# Side-chain changes in a minibinder against a TIGR03086 family protein

A loop tryptophan, the only one in the site, marks the surface addressed here on a TIGR03086 family protein from Streptosporangiales. The rest of the site combines largely nonpolar helix faces with loops bearing aromatic, polar and charged side chains.

Target sequence: MDDRPILRSLGITLEAWRALMDRLTAADLVLATPNPGWDVADVIGHSIAVTRKFAAFAAGATDRPRTPEHGLIGDDHRTAFDDAAAEALAAWRGADPRRQCHLPTFPAELAAGINLIDLLAHGWDIRQATGAAFHCPDEVWSAGLDAARRTVGEHRSPEHYAPELPVEPDASAETRFLRYLGRQAVHVW

Starting sequence of the 64-residue minibinder: SKHEMNPETRKRYDEMLAELEELIKKTGPPMYPILYGLLAAARDKGYSDEQINRVIDALDHLIN

Predicted starting complex, target first:
Amino acid sequence: MDDRPILRSLGITLEAWRALMDRLTAADLVLATPNPGWDVADVIGHSIAVTRKFAAFAAGATDRPRTPEHGLIGDDHRTAFDDAAAEALAAWRGADPRRQCHLPTFPAELAAGINLIDLLAHGWDIRQATGAAFHCPDEVWSAGLDAARRTVGEHRSPEHYAPELPVEPDASAETRFLRYLGRQAVHVW
Amino acid sequence: SKHEMNPETRKRYDEMLAELEELIKKTGPPMYPILYGLLAAARDKGYSDEQINRVIDALDHLIN
């Protein structure tokens, strides 16, 4: 069992994304998302690219060619994501989590946290767009929030972030994560 | 303490900042504001030109 909380949470989130990909139809891929100008296919392509780029950080490589986000899903969004997820899991299993990545201010574990934040936020965006189920345990949402606080908190700018939304004392871990990022429901499903 | 960048590094820094601003304005991914914050922190932490260029190289990889 992987006892590194961020990497464990990333693995669980990748499995939740795999399940989400299985639920999406071709009609779903063209639906608009909460990300302005992005349909579901665009969001999937972006998260595939991010997942591969952070897998490269785990391997210590930053000389990769540009990875355009459009077209990454090819003919089969499920296969495209499965391939990226397998690559990421293999890379992170082999990585020293305390090794400083190419970003000299934080360890590999925190870099993996940025990938986790991306997958959680965009999994929610796809659920908002399509109604397809996307579920992660409370522990995973809490790990995402912790990672967001460590990366966003020192440099939260009103020019670059929607204001943090208020949170009720009994709000779920998912709600706390989303409110910290300024995300709120567009559709009630 | 802040580090004063040489003109070549400052040009690269400002160009990366502008590219991240475009991504932030035009898209919704939480990654881009996070990366902007890391670049801003590198200036505030007094990194050398070499360290700042390494941060810029890494950010270019992540957004391209």
């Amino acid at each position: 069992m992987d006892d590194r909380p961020i990497l464990r949470s990333l693995g669980i989130t990748l499995e939740a994304w795999r399940a989400l990909m299985d639920r999406l139809t071709a009609a779903d891929l063209v639906l608009a998302t909460p990300n302005p100008g992005w349909d579901v296919a665009d969001v999937i392509g972006h998260s595939i690219a991010v997942t591969r780029k952070f897998a490269a950080f785990a391997a210590g490589a930053t000389d990769r060619p540009r990875t355009p986000e459009h077209g990454l899903i090819g003919d089969d969004h499920r296969t495209a994501f499965d391939d990226a997820a397998a690559e990421a899991l293999a890379a992170w299993r082999g990585a020293d989590p305390r090794r400083q990545c190419h970003l000299p201010t934080f360890p590999a574990e925190l870099a993996a946290g940025i990938n986790l934040i991306d997958l959680l936020a965009h999994g929610w965006d796809i659920r908002q767009a399509t109604g397809a189920a996307f579920h992660c345990p409370d522990e995973v949402w809490s790990a995402g929030l912790d990672a967001a606080r460590r990366t966003v908190g020192e440099h939260r700018s009103p020019e670059h972030y929607a204001p943090e939304l208020p949170v009720e004392p009994d709000a779920s871990a998912e709600t706390r994560f989303l409110r910290y990022l300024g995300r709120q429901a567009v559709h009630v499903w | 303490s802040k580090h004063e960048m040489n003109p070549e590094t400052r040009k690269r820094y400002d160009e990366m900042l502008a590219e991240l601003e475009e991504l932030i304005k035009k898209t919704g991914p939480p990654m881009y504001p996070i990366l902007y914050g890391l670049l801003a922190a590198a200036r505030d932490k007094g990194y050398s030109d070499e360290q700042i260029n390494r941060v810029i190289d890494a950010l270019d990889h992540l957004i391209n």

All structures and binding outcomes described here are computed, and none is measured.

In the starting model, binder Thr27 and Pro29 rest against that tryptophan, target Trp38. The binder's second helix sets Pro30 and Ile34 against the nonpolar surface around target Ile117, while its third helix brings His61 and Leu62 to target Lys53 and Phe57. Each round modifies the running best and is compared with it.

## Round 1: I34L/H61F

The I34L/H61F variant is predicted to bind better than the starting design. In the second helix, Leu34 meets the same target residues as isoleucine: Ile114, Ile117, Thr151 and Val152. In the third, Phe61 keeps histidine's contacts with target Lys53, Phe57, Thr62 and Arg64 and extends to Ala61 and Asp63. The larger, less polar ring plausibly covers this patch better, although the round does not separate the changes. Both are carried forward.

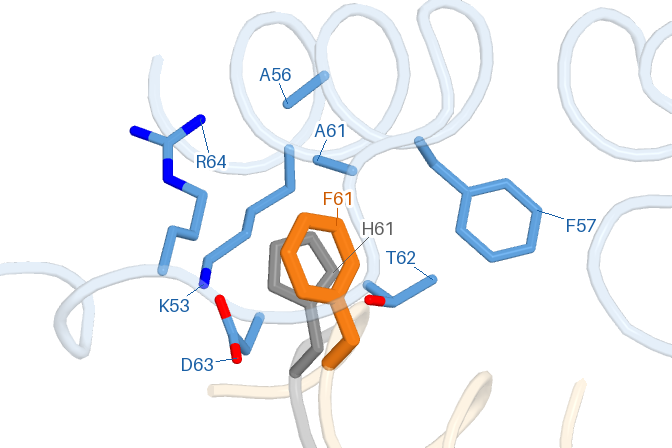
H61F beside target Lys53, Phe57 and Ala61 through Arg64, with the old side chain in gray, the new one in orange and target residues in blue. Throughout, dashed lines are the polar contacts of just the one model drawn; the text follows the consensus of the predictions, so the two can differ.

## Round 2: P33A/L34I/R54N

Together, P33A/L34I/R54N are expected to hurt. Binder Ala33 still touches target Tyr161, and Ile34 retains leucine's partners while adding a backbone hydrogen bond to that tyrosine. Position 54, in the third helix, shifts from target His102 to Leu103. Elsewhere, binder Pro30 loses target Leu181, and binder Asn64 loses a backbone hydrogen bond to target Thr67. These distant losses suggest altered seating, with no single change identifiable as the cause. The running best stands.

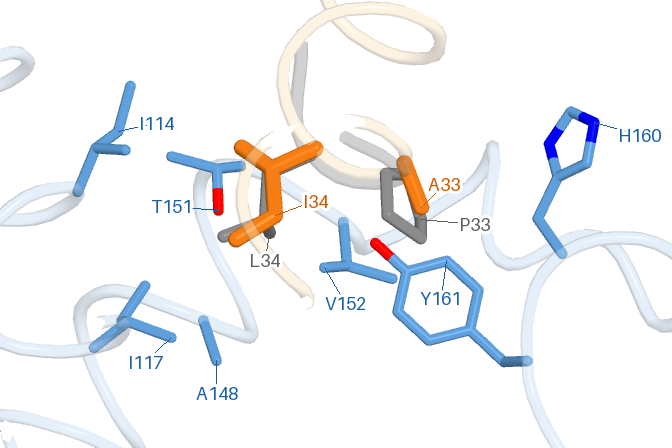
L34I and P33A with target Ile114, Ile117, Thr151, Val152 and Tyr161.

## Round 3: Y32N/Y47H/R54E

With Y32N/Y47H/R54E, the binder is predicted to bind far more weakly. In the running best, Tyr32 lies against target His46, loop residue Tyr47 touches target Leu103 and hydrogen-bonds to Thr105, and Arg54 meets target His102. The variant cannot be placed reliably, so its contacts are unknown. Losing the tyrosine rings or reversing the charge at position 54 could each contribute, and none of the changes is kept.

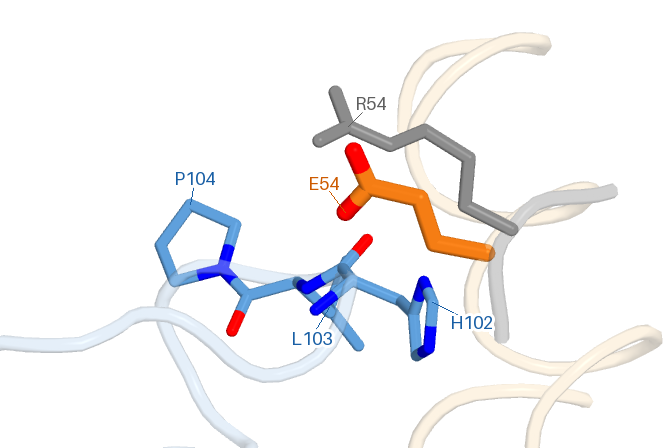
R54E near target His102, Leu103 and Pro104, with the variant laid onto the earlier design's pose.

## Round 4: D60L

D60L is predicted to leave binding about the same. Neither aspartate nor leucine at this third-helix position makes a lasting contact with the target, so the added nonpolar surface apparently has nothing to cover. The binder keeps Asp60.

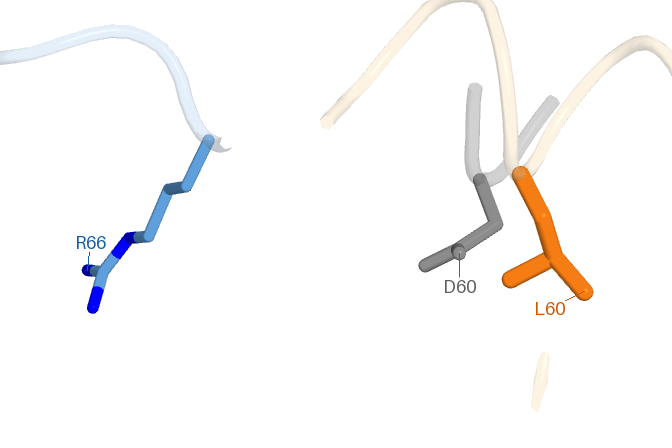
D60L shown with target Arg66.

## Round 5: G28Y/D44H/L62P

The combination G28Y/D44H/L62P is predicted to diminish binding sharply. Beforehand, the binder's loop residue Gly28 makes a backbone hydrogen bond to target Arg183, Asp44 grazes target His155, and Leu62 sits among target Phe54, Phe57 and Phe106. No dependable bound arrangement emerges for the variant. Tyrosine may crowd a turn suited to glycine, and proline may distort the end of the third helix while removing leucine's nonpolar reach. All three changes are dropped.

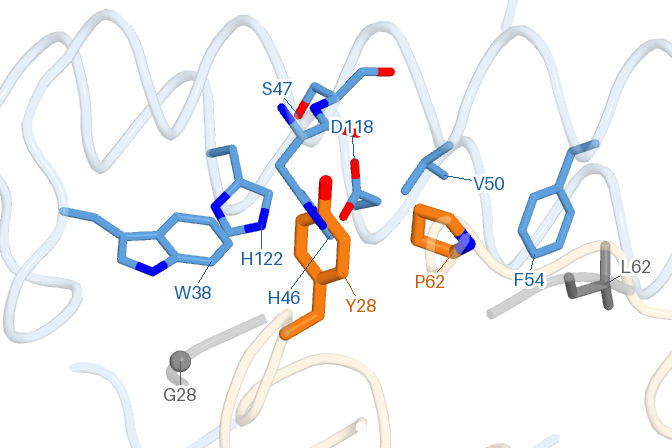
L62P and G28Y with target Trp38, His46, Phe54 and His122, with the variant superimposed on the earlier design's pose.

## Round 6: Y47N

Little difference in binding is expected from Y47N. The binder's tyrosine contacts target Leu103 and hydrogen-bonds to Thr105, whereas the shorter asparagine only brushes Thr105. Those interactions therefore seem dispensable in this setting. With no gain from the replacement, Tyr47 stays.

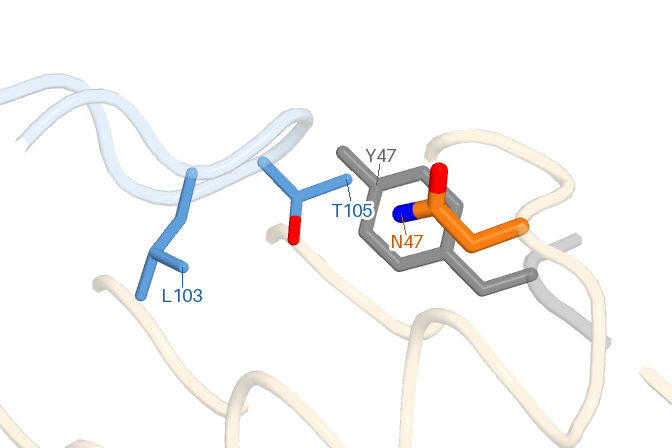
Y47N beside target Leu103 and Thr105.

## Round 7: F61Q

On its own, F61Q is expected to hurt. Binder Phe61 spreads across target Lys53, Phe57 and the loop from Ala61 to Arg64. Glutamine retains the Arg64 contact and hydrogen-bonds to the backbone of target Asp63, but gives up the rest. The likely lesson is that a broad ring, lying against target Phe57 and the hydrocarbon portions of its neighbours, is worth more here than a new polar bond. Phe61 is retained.

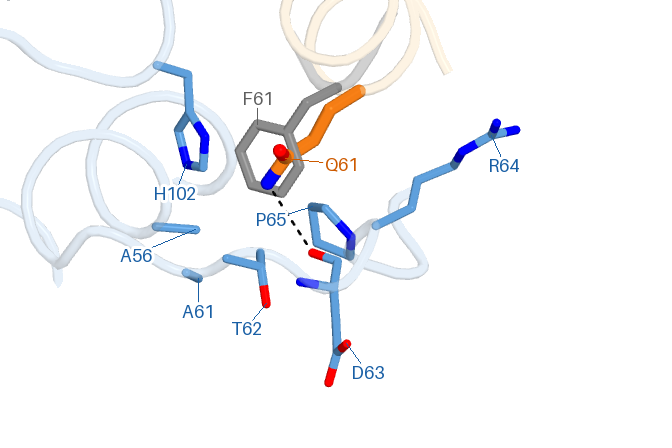
F61Q with target Ala56 and the loop from Ala61 to Pro65.

## Round 8: Y32T/F61Q

The Y32T/F61Q variant is predicted to bind much worse. Binder Gln61 holds only target Arg64, and Thr32 loses tyrosine's contact with target His46 without finding another. The neighbouring binder turn also loosens: Gly28, Pro29 and Pro30 lose their respective links to target Arg183, His122 and Leu181. Because the drop is larger than with F61Q alone, Tyr32 probably helps seat this turn. Neither change is adopted.

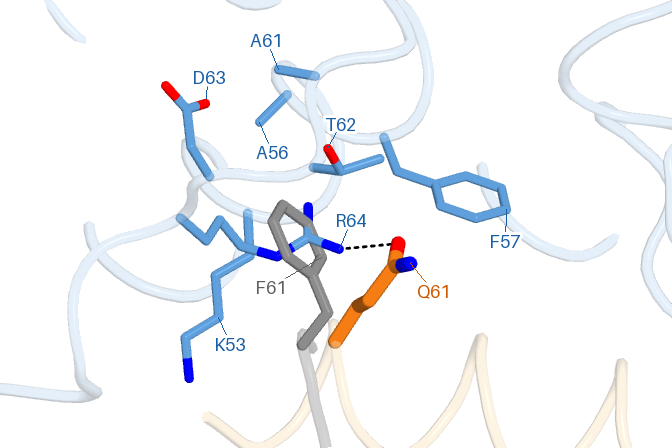
F61Q against target Lys53, Phe57 and Ala61 through Arg64.

## Round 9: P30Y

P30Y is predicted to diminish binding greatly. At the start of the binder's second helix, Pro30 fits against target Ile117, Ala121 and Leu181. Tyrosine loses Ile117 and reaches target Arg183, forming a hydrogen bond there, while the backbone bond from binder Gly28 to that arginine disappears. The spot appears to suit a compact, rigid residue, with a long aromatic side chain displacing the turn. Pro30 remains.

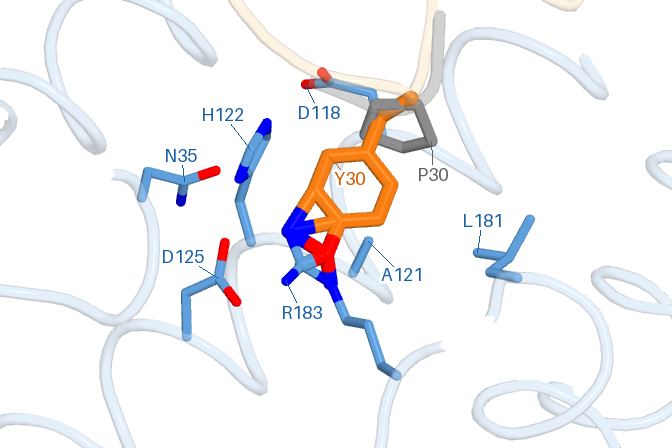
P30Y among target Ala121, His122, Leu181 and Arg183.

## Round 10: P29S/L62I

Predicted binding is essentially unchanged by P29S/L62I. Binder Pro29 lies against target Trp38, His46 and His122, and serine replaces this with a hydrogen bond to His46. Binder Ile62 keeps target Phe54 and Phe106 but loses Phe57. The new bond may offset some lost packing, although the contacts do not fully explain the tolerance. The running best keeps Pro29 and Leu62.

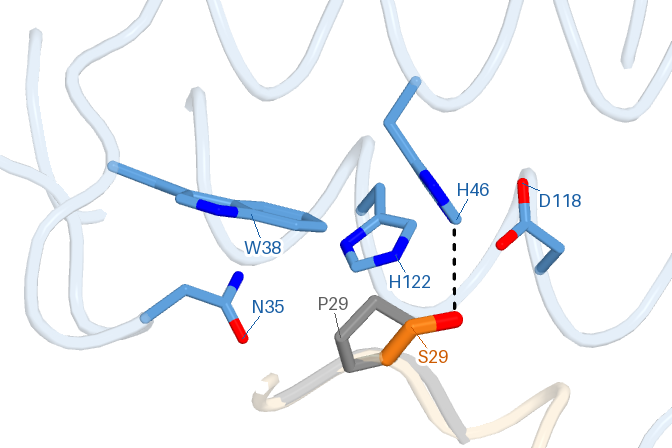
P29S with target Trp38, His46 and His122.

## Round 11: P33L/L34R/R54L

A binder carrying P33L/L34R/R54L is predicted to bind more weakly. Leu33 stays on target Tyr161 and adds a backbone hydrogen bond to it, while position 54 moves from target His102 to Leu103. Arg34 meets the same target residues as leucine, including Ile114, Ile117 and Val152. Placing a charge in such nonpolar surroundings is a plausible cost, though it is not tested alone. The changes are set aside.

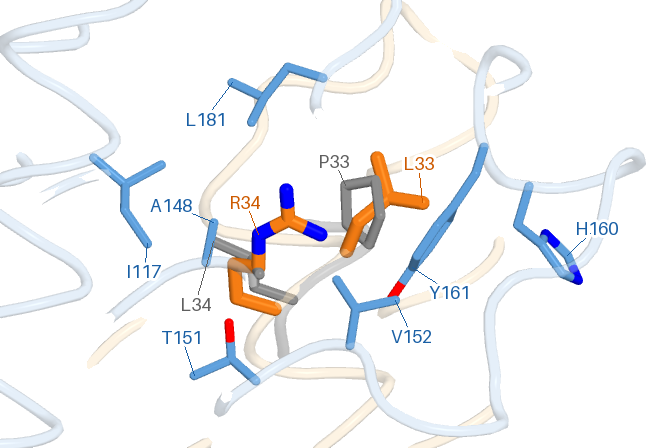
L34R and P33L near target Ile117, Thr151, Val152 and Tyr161.

## Round 12: L34M/L38E

L34M/L38E is expected to hurt binding. Binder Met34 remains on the nonpolar patch, exchanging target Ile114 for Ala148. A helical turn further along, Leu38 contacts target Phe106, Leu110 and Thr151, but glutamate only skims Thr151. A carboxylate is probably a poor match for this oily surface, although methionine may share responsibility. Both leucines stay in the running best.

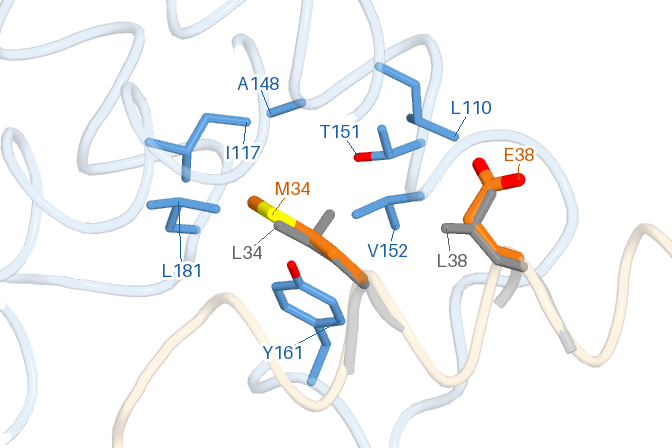
L34M and L38E with target Leu110, Ile117, Ala148 and Thr151.

## Round 13: L35A/L38V/R54M

Together, L35A/L38V/R54M are predicted to boost binding. Binder Leu35 has only marginal contact with target Phe106 and Ile114, and alanine has none that persists. Val38 keeps target Phe106 and Leu110 while releasing Thr151, and Met54 meets target Leu103 in place of His102.

Along the binder's third helix, Gln51 gains target Thr105, Val55 moves from target Leu103 to Thr105, and Leu59 gains target Phe106. Smaller side chains on the second helix may let the third settle against this loop, but no change can be credited individually. All three enter the running best.

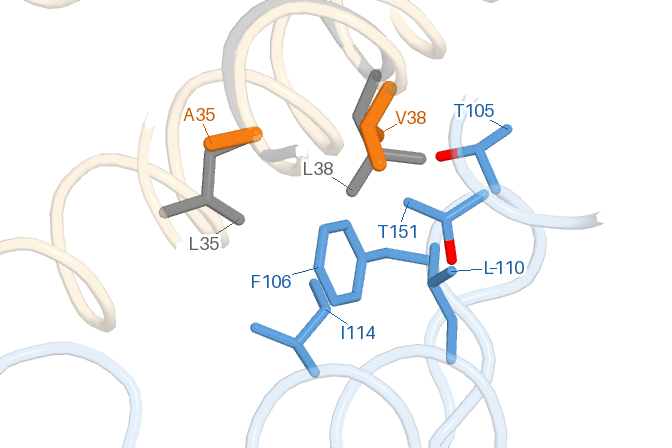
L38V and L35A beside target Phe106, Leu110, Ile114 and Thr151.

## Round 14: I24Y/L59A/L62M

The I24Y/L59A/L62M variant is predicted to bind far worse. In the running best, first-helix Ile24 touches target His160, Leu59 touches target Phe106, and Leu62 lies among target Phe54, Phe57 and Phe106. The variant's placement is too uncertain to assign contacts. Disturbing both leucines at the phenylalanine cluster could be responsible, as could the added bulk at position 24. None is carried forward.

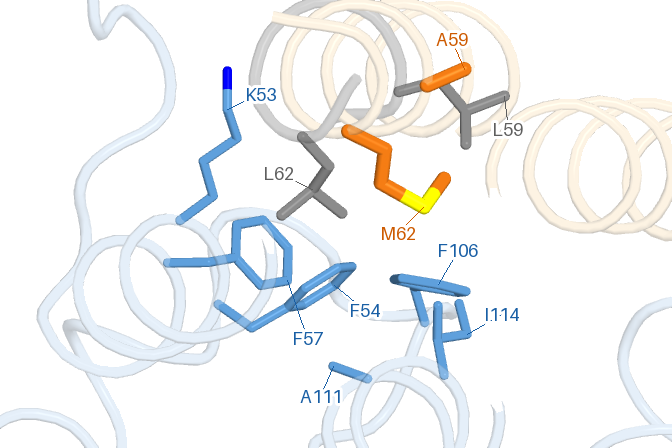
L62M and L59A with target Phe54, Phe57 and Phe106.

## Round 15: A58Y/F61L/N64G

A58Y/F61L/N64G is expected to hurt substantially. Binder Tyr58 keeps alanine's partners, target Phe57 and Phe106, and adds a hydrogen bond to His102. Leu61, however, leaves most of the surface covered by phenylalanine, touching target Arg64 and Pro65 with a backbone bond to Lys53. Terminal Gly64 loses asparagine's hydrogen bonds to target Arg66 and Thr67. The binder's C-terminal end thus seems to lose more than the tyrosine supplies, and the running best is unchanged.

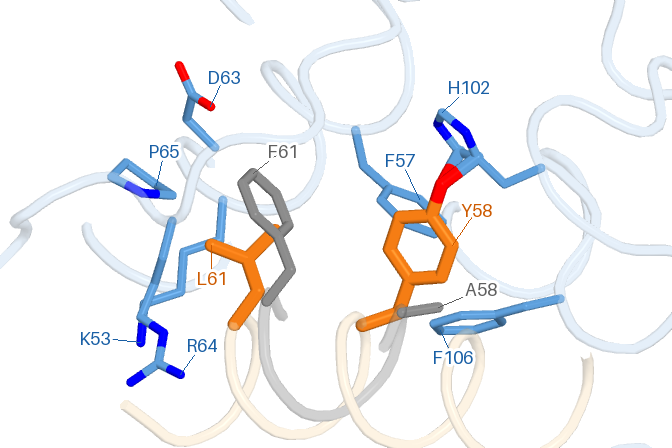
F61L and A58Y with target Lys53, Phe57, Arg64, His102 and Phe106.

## Round 16: M54Q

With M54Q, the binder is predicted to bind more tightly. Methionine touches target Leu103, and glutamine preserves that contact, extends to Pro104 and hydrogen-bonds to Thr105. A side chain of similar length with an amide tip appears to suit this partly nonpolar, partly polar loop. Elsewhere, binder Leu34 gains a backbone hydrogen bond to target Tyr161. The change is kept.

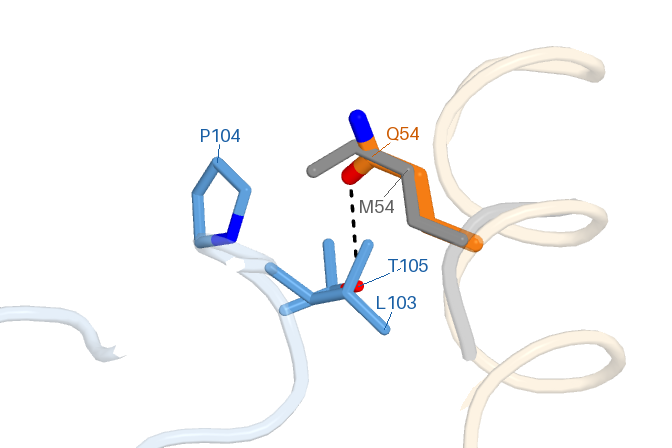
M54Q beside target Leu103, Pro104 and Thr105.

## The final design

The best design overall comes from round 16. It carries I34L/L35A/L38V/R54Q/H61F relative to the start and is predicted to bind far better, with a confidently modelled interface.

Final sequence: SKHEMNPETRKRYDEMLAELEELIKKTGPPMYPLAYGVLAAARDKGYSDEQINQVIDALDFLIN

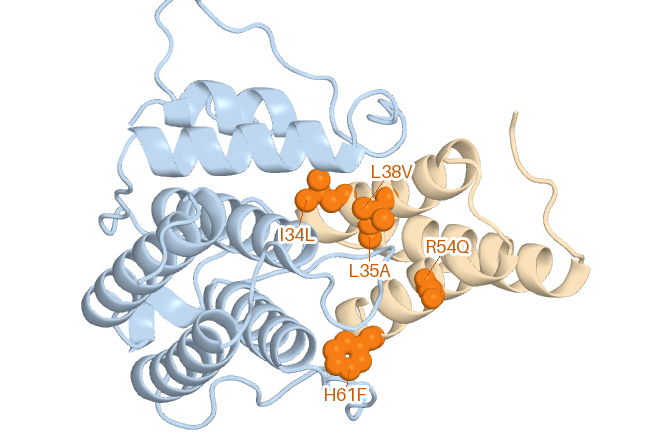
The whole final complex, with the target in pale blue, the binder in pale orange and side chains that differ from the start as orange spheres.

## What this target wants from a binder

The predictions favor a compact turn beside target Trp38, with binder Gly28 bonding through its backbone to target Arg183 and Pro30 fitting against target Ile117 and Ala121. Binder Tyr32 appears to support this arrangement. On the second helix, they favor moderately sized nonpolar residues, with Leu34 facing target Ile114 and Ile117, Val38 facing target Leu110, and a small Ala35, although this evidence comes from combined changes.

On the third helix, the clearest preferences are an aromatic Phe61 across target Phe57 and the adjoining loop, and Gln54 bonding to target Thr105. The best models also place binder Leu59 and Leu62 against the target's phenylalanine cluster and use Asn64 to hold target Arg66 and Thr67. Binder positions 47 and 60 tolerate the replacements tried, as do 29 and 62 when given serine and isoleucine together.

The predictions argue against a bulky ring at binder position 30 and a flexible polar residue at 61. Less directly, they disfavor charge at 34 or 38, small polar residues at 32, bulk at 28 and proline at 62. An added hydrogen bond is expected to help when it preserves the surrounding packing, and seldom makes up for packing that is lost.